Scientist: The target is the Tox-REase-5 domain-containing protein from Gordonia bronchialis: MIAIGAARFDGRAPDGVLVSTFSGYDPKVTSAGTFTLSWPGTGEMVQRAQTQIRATSDPIRWVFDGKRAADAAVALLRSEGITGIQVVHVPA

The starting antibody Fv, numbered sequentially along each chain, is: VH: EVQLLESGGGLVQPGGSLRLSCAASGFTFSSYEMSWVRQAPGKGLEWVSAIDDDGDYTYYADSVKGRFTISRDNSKNTLYLQMNSLRAEDTAVYYCVKDLSVIGASDDEYSASWGRGTTVTVSS VL: QSVLTQPPSVSEAPGQRVTIACSGSSSNIGVHSPSWYQQLPGKAPTLLIYYSNKRPSGVSDRFSGSKSGTSASLAISGLQSEDEADYYCAAPALKTDAFVFGGGTKVTVL

Computed backbone of the complex, before any changes:
Amino acid sequence: MIAIGAARFDGRAPDGVLVSTFSGYDPKVTSAGTFTLSWPGTGEMVQRAQTQIRATSDPIRWVFDGKRAADAAVALLRSEGITGIQVVHVPA
Amino acid sequence: EVQLLESGGGLVQPGGSLRLSCAASGFTFSSYEMSWVRQAPGKGLEWVSAIDDDGDYTYYADSVKGRFTISRDNSKNTLYLQMNSLRAEDTAVYYCVKDLSVIGASDDEYSASWGRGTTVTVSS
Amino acid sequence: QSVLTQPPSVSEAPGQRVTIACSGSSSNIGVHSPSWYQQLPGKAPTLLIYYSNKRPSGVSDRFSGSKSGTSASLAISGLQSEDEADYYCAAPALKTDAFVFGGGTKVTVL
Repeated sequence: MIAIGAARFDGRAPDGVLVSTFSGYDPKVTSAGTFTLSWPGTGEMVQRAQTQIRATSDPIRWVFDGKRAADAAVALLRSEGITGIQVVHVPA
Repeated sequence: EVQLLESGGGLVQPGGSLRLSCAASGFTFSSYEMSWVRQAPGKGLEWVSAIDDDGDYTYYADSVKGRFTISRDNSKNTLYLQMNSLRAEDTAVYYCVKDLSVIGASDDEYSASWGRGTTVTVSS
Repeated sequence: QSVLTQPPSVSEAPGQRVTIACSGSSSNIGVHSPSWYQQLPGKAPTLLIYYSNKRPSGVSDRFSGSKSGTSASLAISGLQSEDEADYYCAAPALKTDAFVFGGGTKVTVL
């Protein structure tokens, strides 16, 4: 756990990038490829992204163990106009 | 084109039950979150409930938790709202809504569609 | 009272511009881009604006939206009699109700 102001990260990768990890999010992605707005986790991800981007200019990576969730997260951040977070899928 | 047709409204006494249905066509029903939104006479819109695309996750407004149950049958392209322990303040037009406010970057055009509504009146 | 606050009514002459404010909080409009719905008399609501400022196909460019902080605004330019309707802002929320509406604003064309 790394704290920078209000922002929280799970750690740093060997390349120095600040990392947050997300496990088991695929079930929350619809067949249309989106997170639902009724699920509180959707808004929580957006708020976390906003807080992280505001707190540091360091590179940020979001790591998903599910590809559907990773793709939906890219779309979510884009739709909210959030840039500066790299989203990657790393199978468990 | 998307079509949503609500039915099952009517007059019921306080404490009673009703089951609303919404028949859907013109889109792949099983791919989208569905919602119920209600509007009391002369009042504004109030979100009631939502259900994800395969029915595994359901969500409710505090005002209806424990009394209302949302469900869907994707083989019949039908959304349901079971309403129990009805109160006078549940009197409203109930709208079936496709994809109420989905942030979905995969579609070229985002469009939320509403049915015409079905009226529920809870009165002694 | 509604979670999102709108003026109950606004009015202007034909051809003029009207704006409708929508005040939210850090738990709704502060997190998510708002949407706007138009409800013509006796009709179901229809989507007017999504992602704060985007219009679905078929919605006139006389309608525009914006967001600043925890507030949203809808503007209608070149006001026409067919714009007489109720207008609702809406947003997802982090509180117990996952989606919230404003109280609605009645637009009257003088």

Colleague: However plausible they look, the structures and binding effects here are all computed, not measured.

Scientist: What does glutamate in place of light-chain Tyr51, in CDR-L2, do?

Colleague: It is favored by the calculation and becomes the incumbent. Both side chains lie against target Ser79, so that contact doesn't explain the gain. A negative charge may suit the neighboring target Arg78.

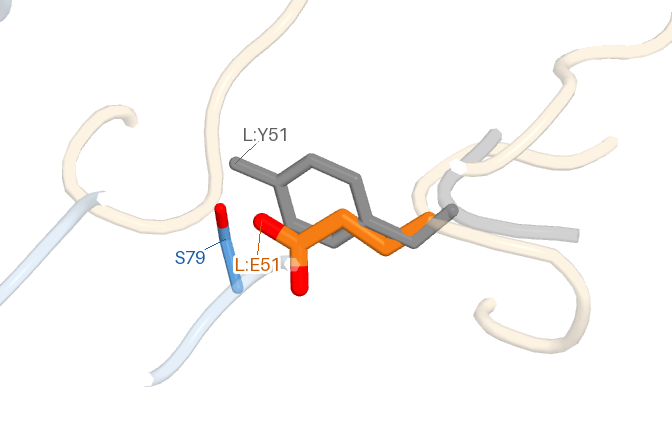
Glutamate in place of light-chain Tyr51 beside target Ser79, with the old side chain gray, the new one orange and target residues blue. Each close-up shows one of several predicted models, with close polar atoms joined by dashes; a bond that most other predictions lack is treated as absent in the text.

Scientist: Next, arginine in place of heavy-chain Tyr57, with isoleucine in place of light-chain Val31?

Colleague: The calculation favors the pair, and both carry forward. Ile31 keeps valine's contacts with target Gly43 and Val46, gives up Gln47, and shows a backbone hydrogen bond to Gln50, as the starting design does. Arg57 meets target Lys28, as the tyrosine does, but brings like charges together. Neither substitution can be credited alone.

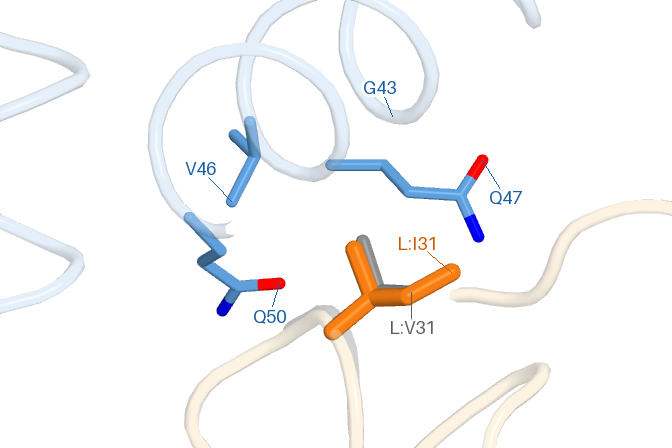
Isoleucine in place of light-chain Val31, with target Gly43, Val46, Gln47 and Gln50.

Scientist: And methionine in place of heavy-chain Ile103, in CDR-H3?

Colleague: The calculation has no real preference, so the incumbent stays. Isoleucine touches target Thr34 and Leu37, methionine only Leu37. Either hydrophobic side chain seems adequate against that leucine.

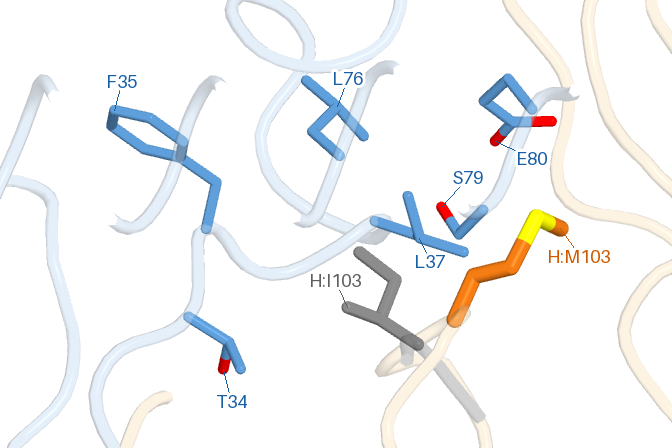
Methionine in place of heavy-chain Ile103, with target residues including Thr34 and Leu37.

Scientist: How about serine in place of heavy-chain Asp53, in CDR-H2?

Colleague: That is strongly disfavored. The aspartate rests against target Thr30 and hydrogen-bonds to target Ser31, including its backbone. With serine, the complex has no reliable predicted arrangement. A shorter, neutral side chain probably cannot sustain those bonds.

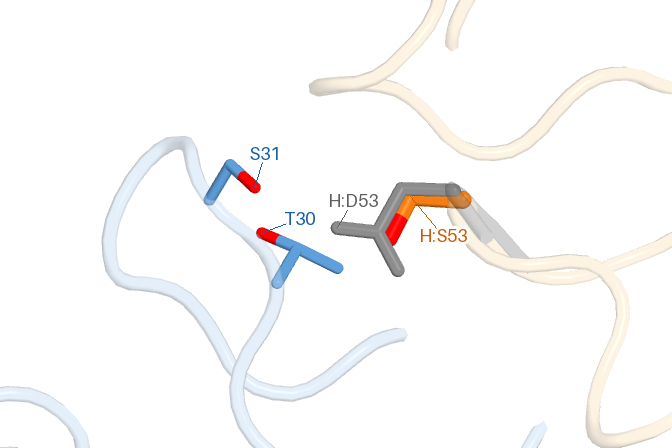
Serine in place of heavy-chain Asp53, overlaid on the earlier pose, with target Thr30 and Ser31.

Scientist: What about threonine in place of heavy-chain Ser31, plus tyrosine in place of heavy-chain Ala50?

Colleague: The calculation heavily disfavors this step. In the incumbent, heavy-chain Ser31 sits against target Ser31 and Ala32, while Ala50 grazes target Ser38. The variant cannot be placed with confidence. Both substitutions add bulk, so crowding is plausible at either site.

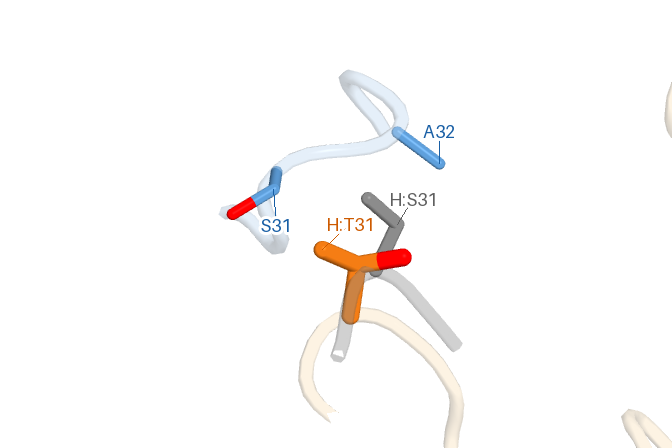
Threonine in place of heavy-chain Ser31, with target Ser31 and Ala32.

Scientist: Does isoleucine in place of light-chain Leu94, in CDR-L3, matter?

Colleague: Yes, it is disfavored. Leucine spans target Pro40, Gly43 and Glu44, whereas isoleucine retains only Gly43, although heavy-chain Ile103 picks up target Leu76. Branching nearer the backbone probably fits this stretch of helix less well.

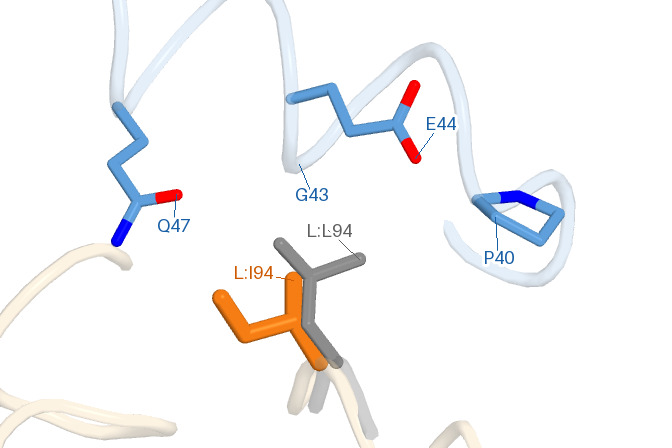
Isoleucine in place of light-chain Leu94, with target Pro40, Gly43, Glu44 and Gln47.

Scientist: And asparagine in place of heavy-chain Glu33, in CDR-H1?

Colleague: The calculation disfavors it. Glutamate lies along target Thr36 and hydrogen-bonds to Ser38. Asparagine bonds to Thr36 instead, and heavy-chain Ser31 and Tyr32 lose contacts with target Ser31 and Ala32, respectively. The shorter side chain may shift the loop.

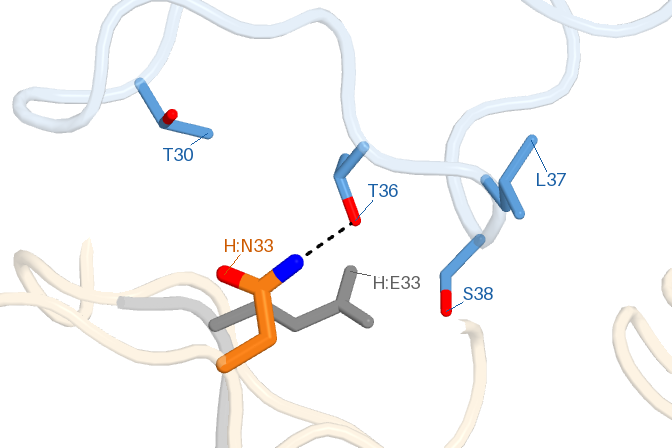
Asparagine in place of heavy-chain Glu33, with target Thr30, Thr36, Leu37 and Ser38.

Scientist: What happens with glycine in place of light-chain Ser33, in CDR-L1?

Colleague: It is disfavored by a wide margin. Serine hydrogen-bonds to the backbone of target Ser79 and, through both side chain and backbone, to Glu80. Glycine only brushes Glu80. Light-chain His32 gains target Leu37, but light-chain Ile31 loses its bond to target Gln50. Removing the hydroxyl and adding flexibility probably loosens the loop.

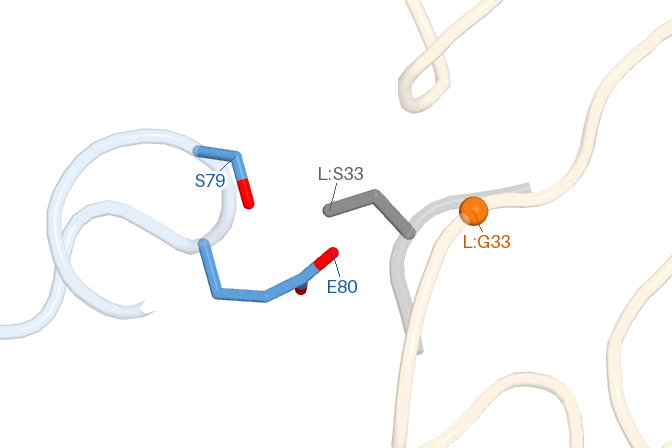
Glycine in place of light-chain Ser33, with target Ser79 and Glu80.

Scientist: Suppose we have phenylalanine in place of heavy-chain Tyr32, in CDR-H1?

Colleague: That is neither favored nor disfavored, and tyrosine stays. Both rings rest on target Ala32, so the hydroxyl appears dispensable.

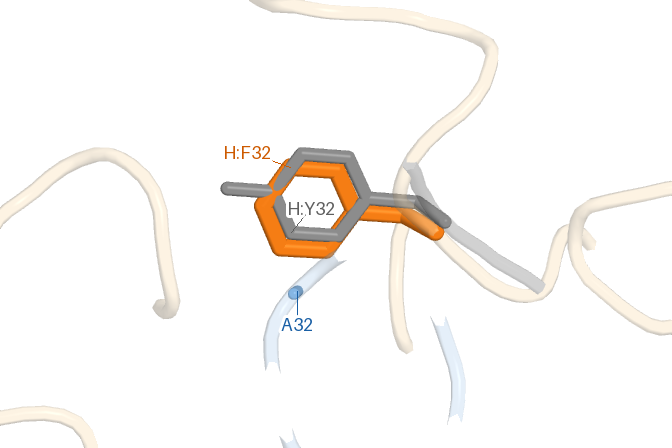
Phenylalanine in place of heavy-chain Tyr32, with target Ala32.

Scientist: Then aspartate in place of heavy-chain Ser101, with tyrosine in place of heavy-chain Ala105?

Colleague: Together they are strongly disfavored. In the incumbent, Ser101 contacts target Leu37 and Ala105 skims target Arg78. The variant yields no dependable pose. A charge beside leucine could be costly, or the ring might not fit, but the causes can't be separated.

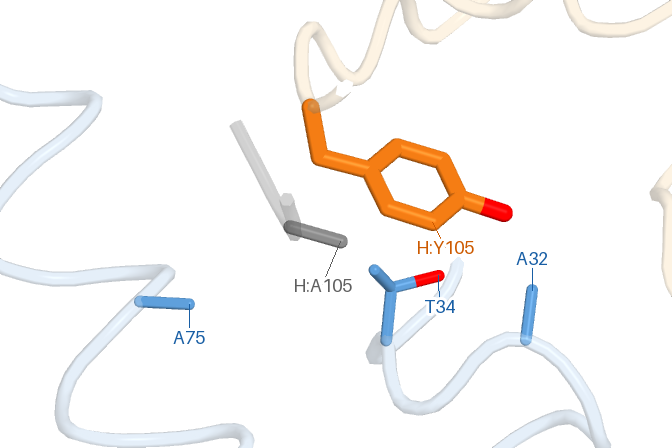
Tyrosine in place of heavy-chain Ala105, overlaid on the earlier pose, with target Ala32, Thr34 and Ala75.

Scientist: How does asparagine in place of heavy-chain Asp53 fare?

Colleague: Like serine, it is sharply disfavored, and its placement on the target is uncertain. Asparagine nearly matches aspartate in shape, so size alone isn't enough. The hydrogen bonds to target Ser31 probably need the charged carboxylate as an acceptor.

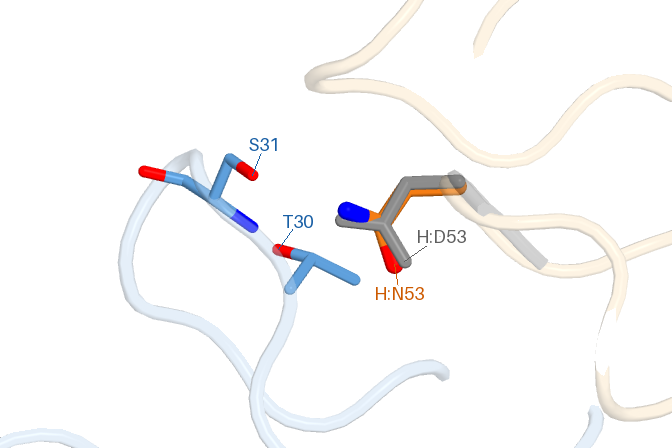
Asparagine in place of heavy-chain Asp53, overlaid on the earlier pose, with target Thr30 and Ser31.

Scientist: What of phenylalanine in place of heavy-chain Tyr110, with arginine in place of light-chain Pro92?

Colleague: The calculation strongly disfavors the combination. Tyr110 has no consistent target contact, while Pro92 nestles against target Leu37. No trustworthy pose emerges for the variant. Trading a compact ring for a long, charged side chain beside leucine is suspect, though neither substitution is isolated.

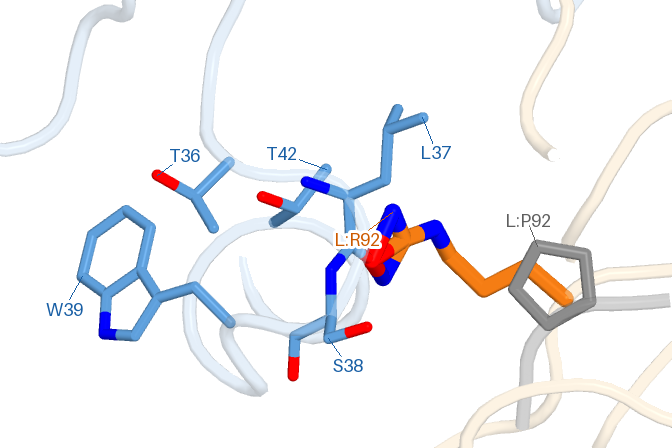
Arginine in place of light-chain Pro92, with target residues including Leu37 and Ser38.

Scientist: And leucine in place of heavy-chain Ala105, in CDR-H3?

Colleague: This step is favored and gives a new incumbent. Alanine only just reaches target Arg78, whereas leucine settles against target Thr34. The larger aliphatic side chain probably covers surface that a methyl group leaves open.

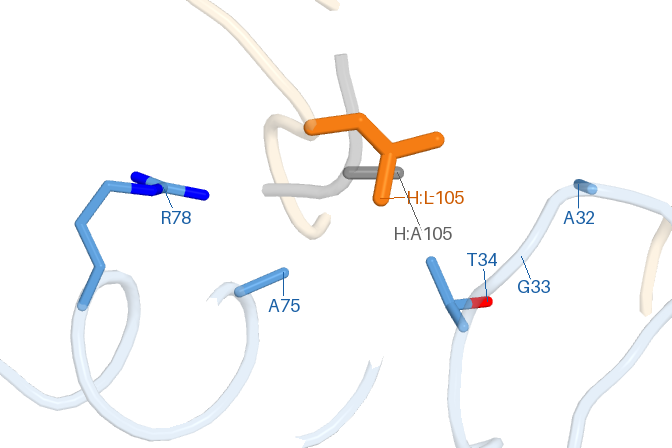
Leucine in place of heavy-chain Ala105, with target residues including Thr34 and Arg78.

Scientist: What follows from asparagine in place of heavy-chain Asp52, with aspartate in place of heavy-chain Ala112?

Colleague: The pair is favored by the calculation, and both join the incumbent. Neither position touches the target steadily, before or after, so direct contacts don't explain it. Heavy-chain Ile103 gains target Ala75, which may reflect an indirect adjustment of CDR-H3.

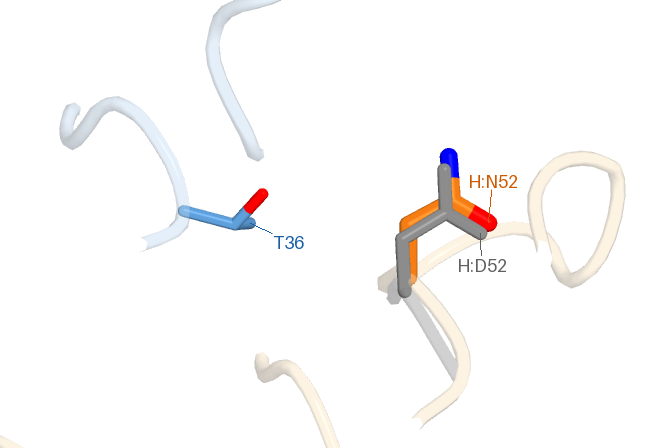
Asparagine in place of heavy-chain Asp52, with target Thr36.

Scientist: How about glutamine in place of heavy-chain Tyr32?

Colleague: It is heavily disfavored. Glutamine hardly reaches target Ala32, where the ring sits. Heavy-chain Ser31 loses its contact with target Ser31 and its backbone bond to target Ala32, and heavy-chain Ile103 loses target Thr34. Since phenylalanine is tolerated, an aromatic ring probably helps position these loops.

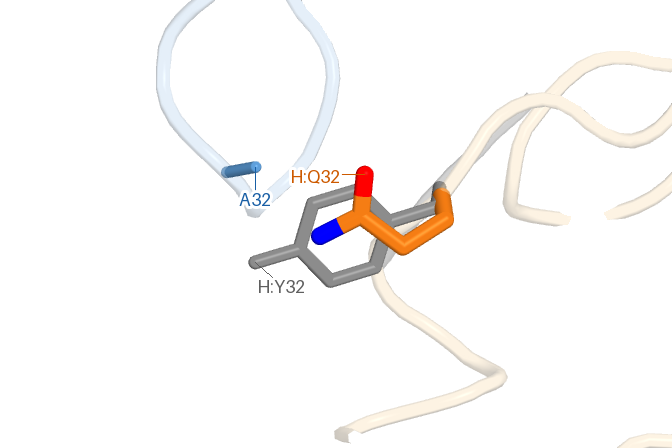
Glutamine in place of heavy-chain Tyr32, with target Ala32.

Scientist: And valine in place of heavy-chain Tyr32, with aspartate in place of heavy-chain Gly104?

Colleague: The calculation disfavors that strongly and cannot settle on a pose. In the incumbent, Tyr32 covers target Ala32 and the Gly104 backbone hydrogen-bonds to target Arg78. Losing the ring could be responsible, as could adding a side chain where glycine approaches the target's helix.

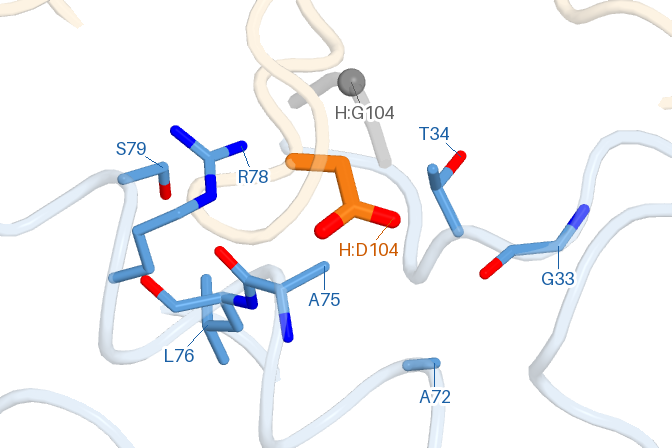
Aspartate in place of heavy-chain Gly104, overlaid on the earlier pose, with target residues including Ala75, Arg78 and Ser79.

Scientist: What about proline in place of heavy-chain Tyr32, with methionine in place of heavy-chain Tyr59?

Colleague: That step is markedly disfavored. Proline loses target Ala32, and heavy-chain Ser31 lets go of target Ser31 and Ala32. Methionine contacts target Leu37 and Ser38, where Tyr59 contacts Ser38 and Trp39. Heavy-chain Arg57 gains target Ser38 and Trp39, and heavy-chain Gly104 bonds to target Ser79, without compensating. The losses resemble those with glutamine at position 32, but methionine may contribute.

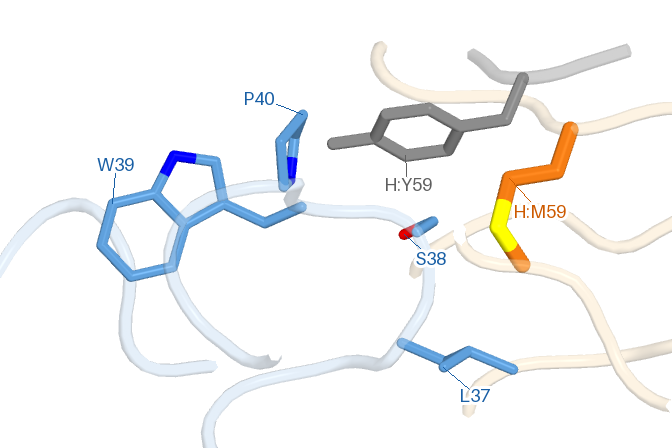
Methionine in place of heavy-chain Tyr59, with target Leu37, Ser38, Trp39 and Pro40.

Scientist: And threonine in place of light-chain Leu94?

Colleague: The calculation strongly disfavors it. Threonine keeps no steady hold on target Pro40, Gly43 or Glu44. Light-chain Gly30 also loses its backbone bond to target Gln50, and light-chain His32 no longer lies against target Glu80. Threonine branches early like isoleucine but is smaller and polar, which may explain the larger penalty.

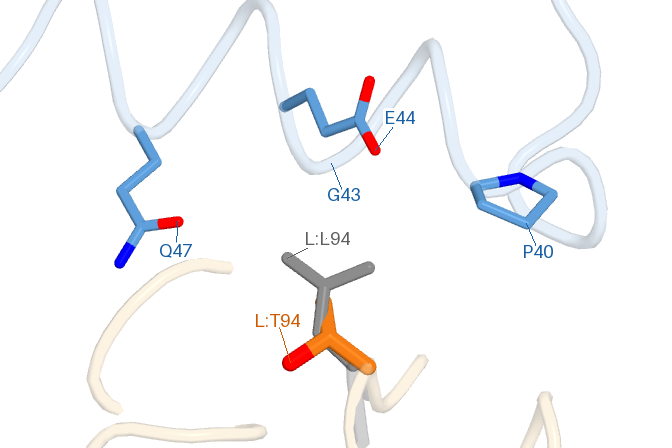
Threonine in place of light-chain Leu94, with target Pro40, Gly43, Glu44 and Gln47.

Scientist: Which design comes out best overall?

Colleague: The one with heavy-chain Asn52, Arg57, Leu105 and Asp112 and light-chain Ile31 and Glu51. It is strongly favored over the start, with a confidently predicted interface: VH: EVQLLESGGGLVQPGGSLRLSCAASGFTFSSYEMSWVRQAPGKGLEWVSAINDDGDRTYYADSVKGRFTISRDNSKNTLYLQMNSLRAEDTAVYYCVKDLSVIGLSDDEYSDSWGRGTTVTVSS VL: QSVLTQPPSVSEAPGQRVTIACSGSSSNIGIHSPSWYQQLPGKAPTLLIYESNKRPSGVSDRFSGSKSGTSASLAISGLQSEDEADYYCAAPALKTDAFVFGGGTKVTVL

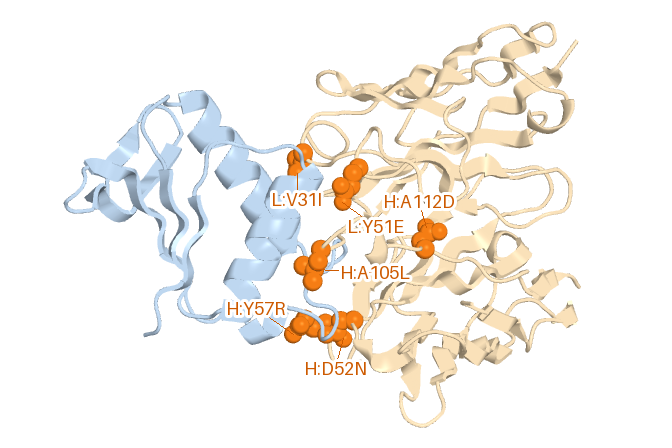
The final complex, with the target pale blue, the binder pale orange and side chains that differ from the start as orange spheres.

Scientist: So what does this target want from a binder?

Colleague: Along the target loop from Thr30 to Trp39, the predictions favor a carboxylate at heavy-chain 53 for target Ser31, glutamate at heavy-chain 33 for target Ser38, and an aromatic ring at heavy-chain 32 over target Ala32. Heavy-chain Ile103 or methionine suits target Leu37. Leucine is preferred to alanine at heavy-chain 105, although its contact with target Thr34 isn't evident in the final model.

On the target's helices, they favor light-chain Leu94 across Pro40, Gly43 and Glu44, and light-chain Ser33 bonding to Ser79 and Glu80. They also favor light-chain Glu51, which forms a salt bridge with target Arg78 in the final model.

They argue against neutralizing heavy-chain Asp53, shortening heavy-chain Glu33, removing the ring of heavy-chain Tyr32, dropping the hydroxyl of light-chain Ser33, or branching early at light-chain 94. Charges beside target Leu37 also look risky, though that evidence comes only from paired substitutions.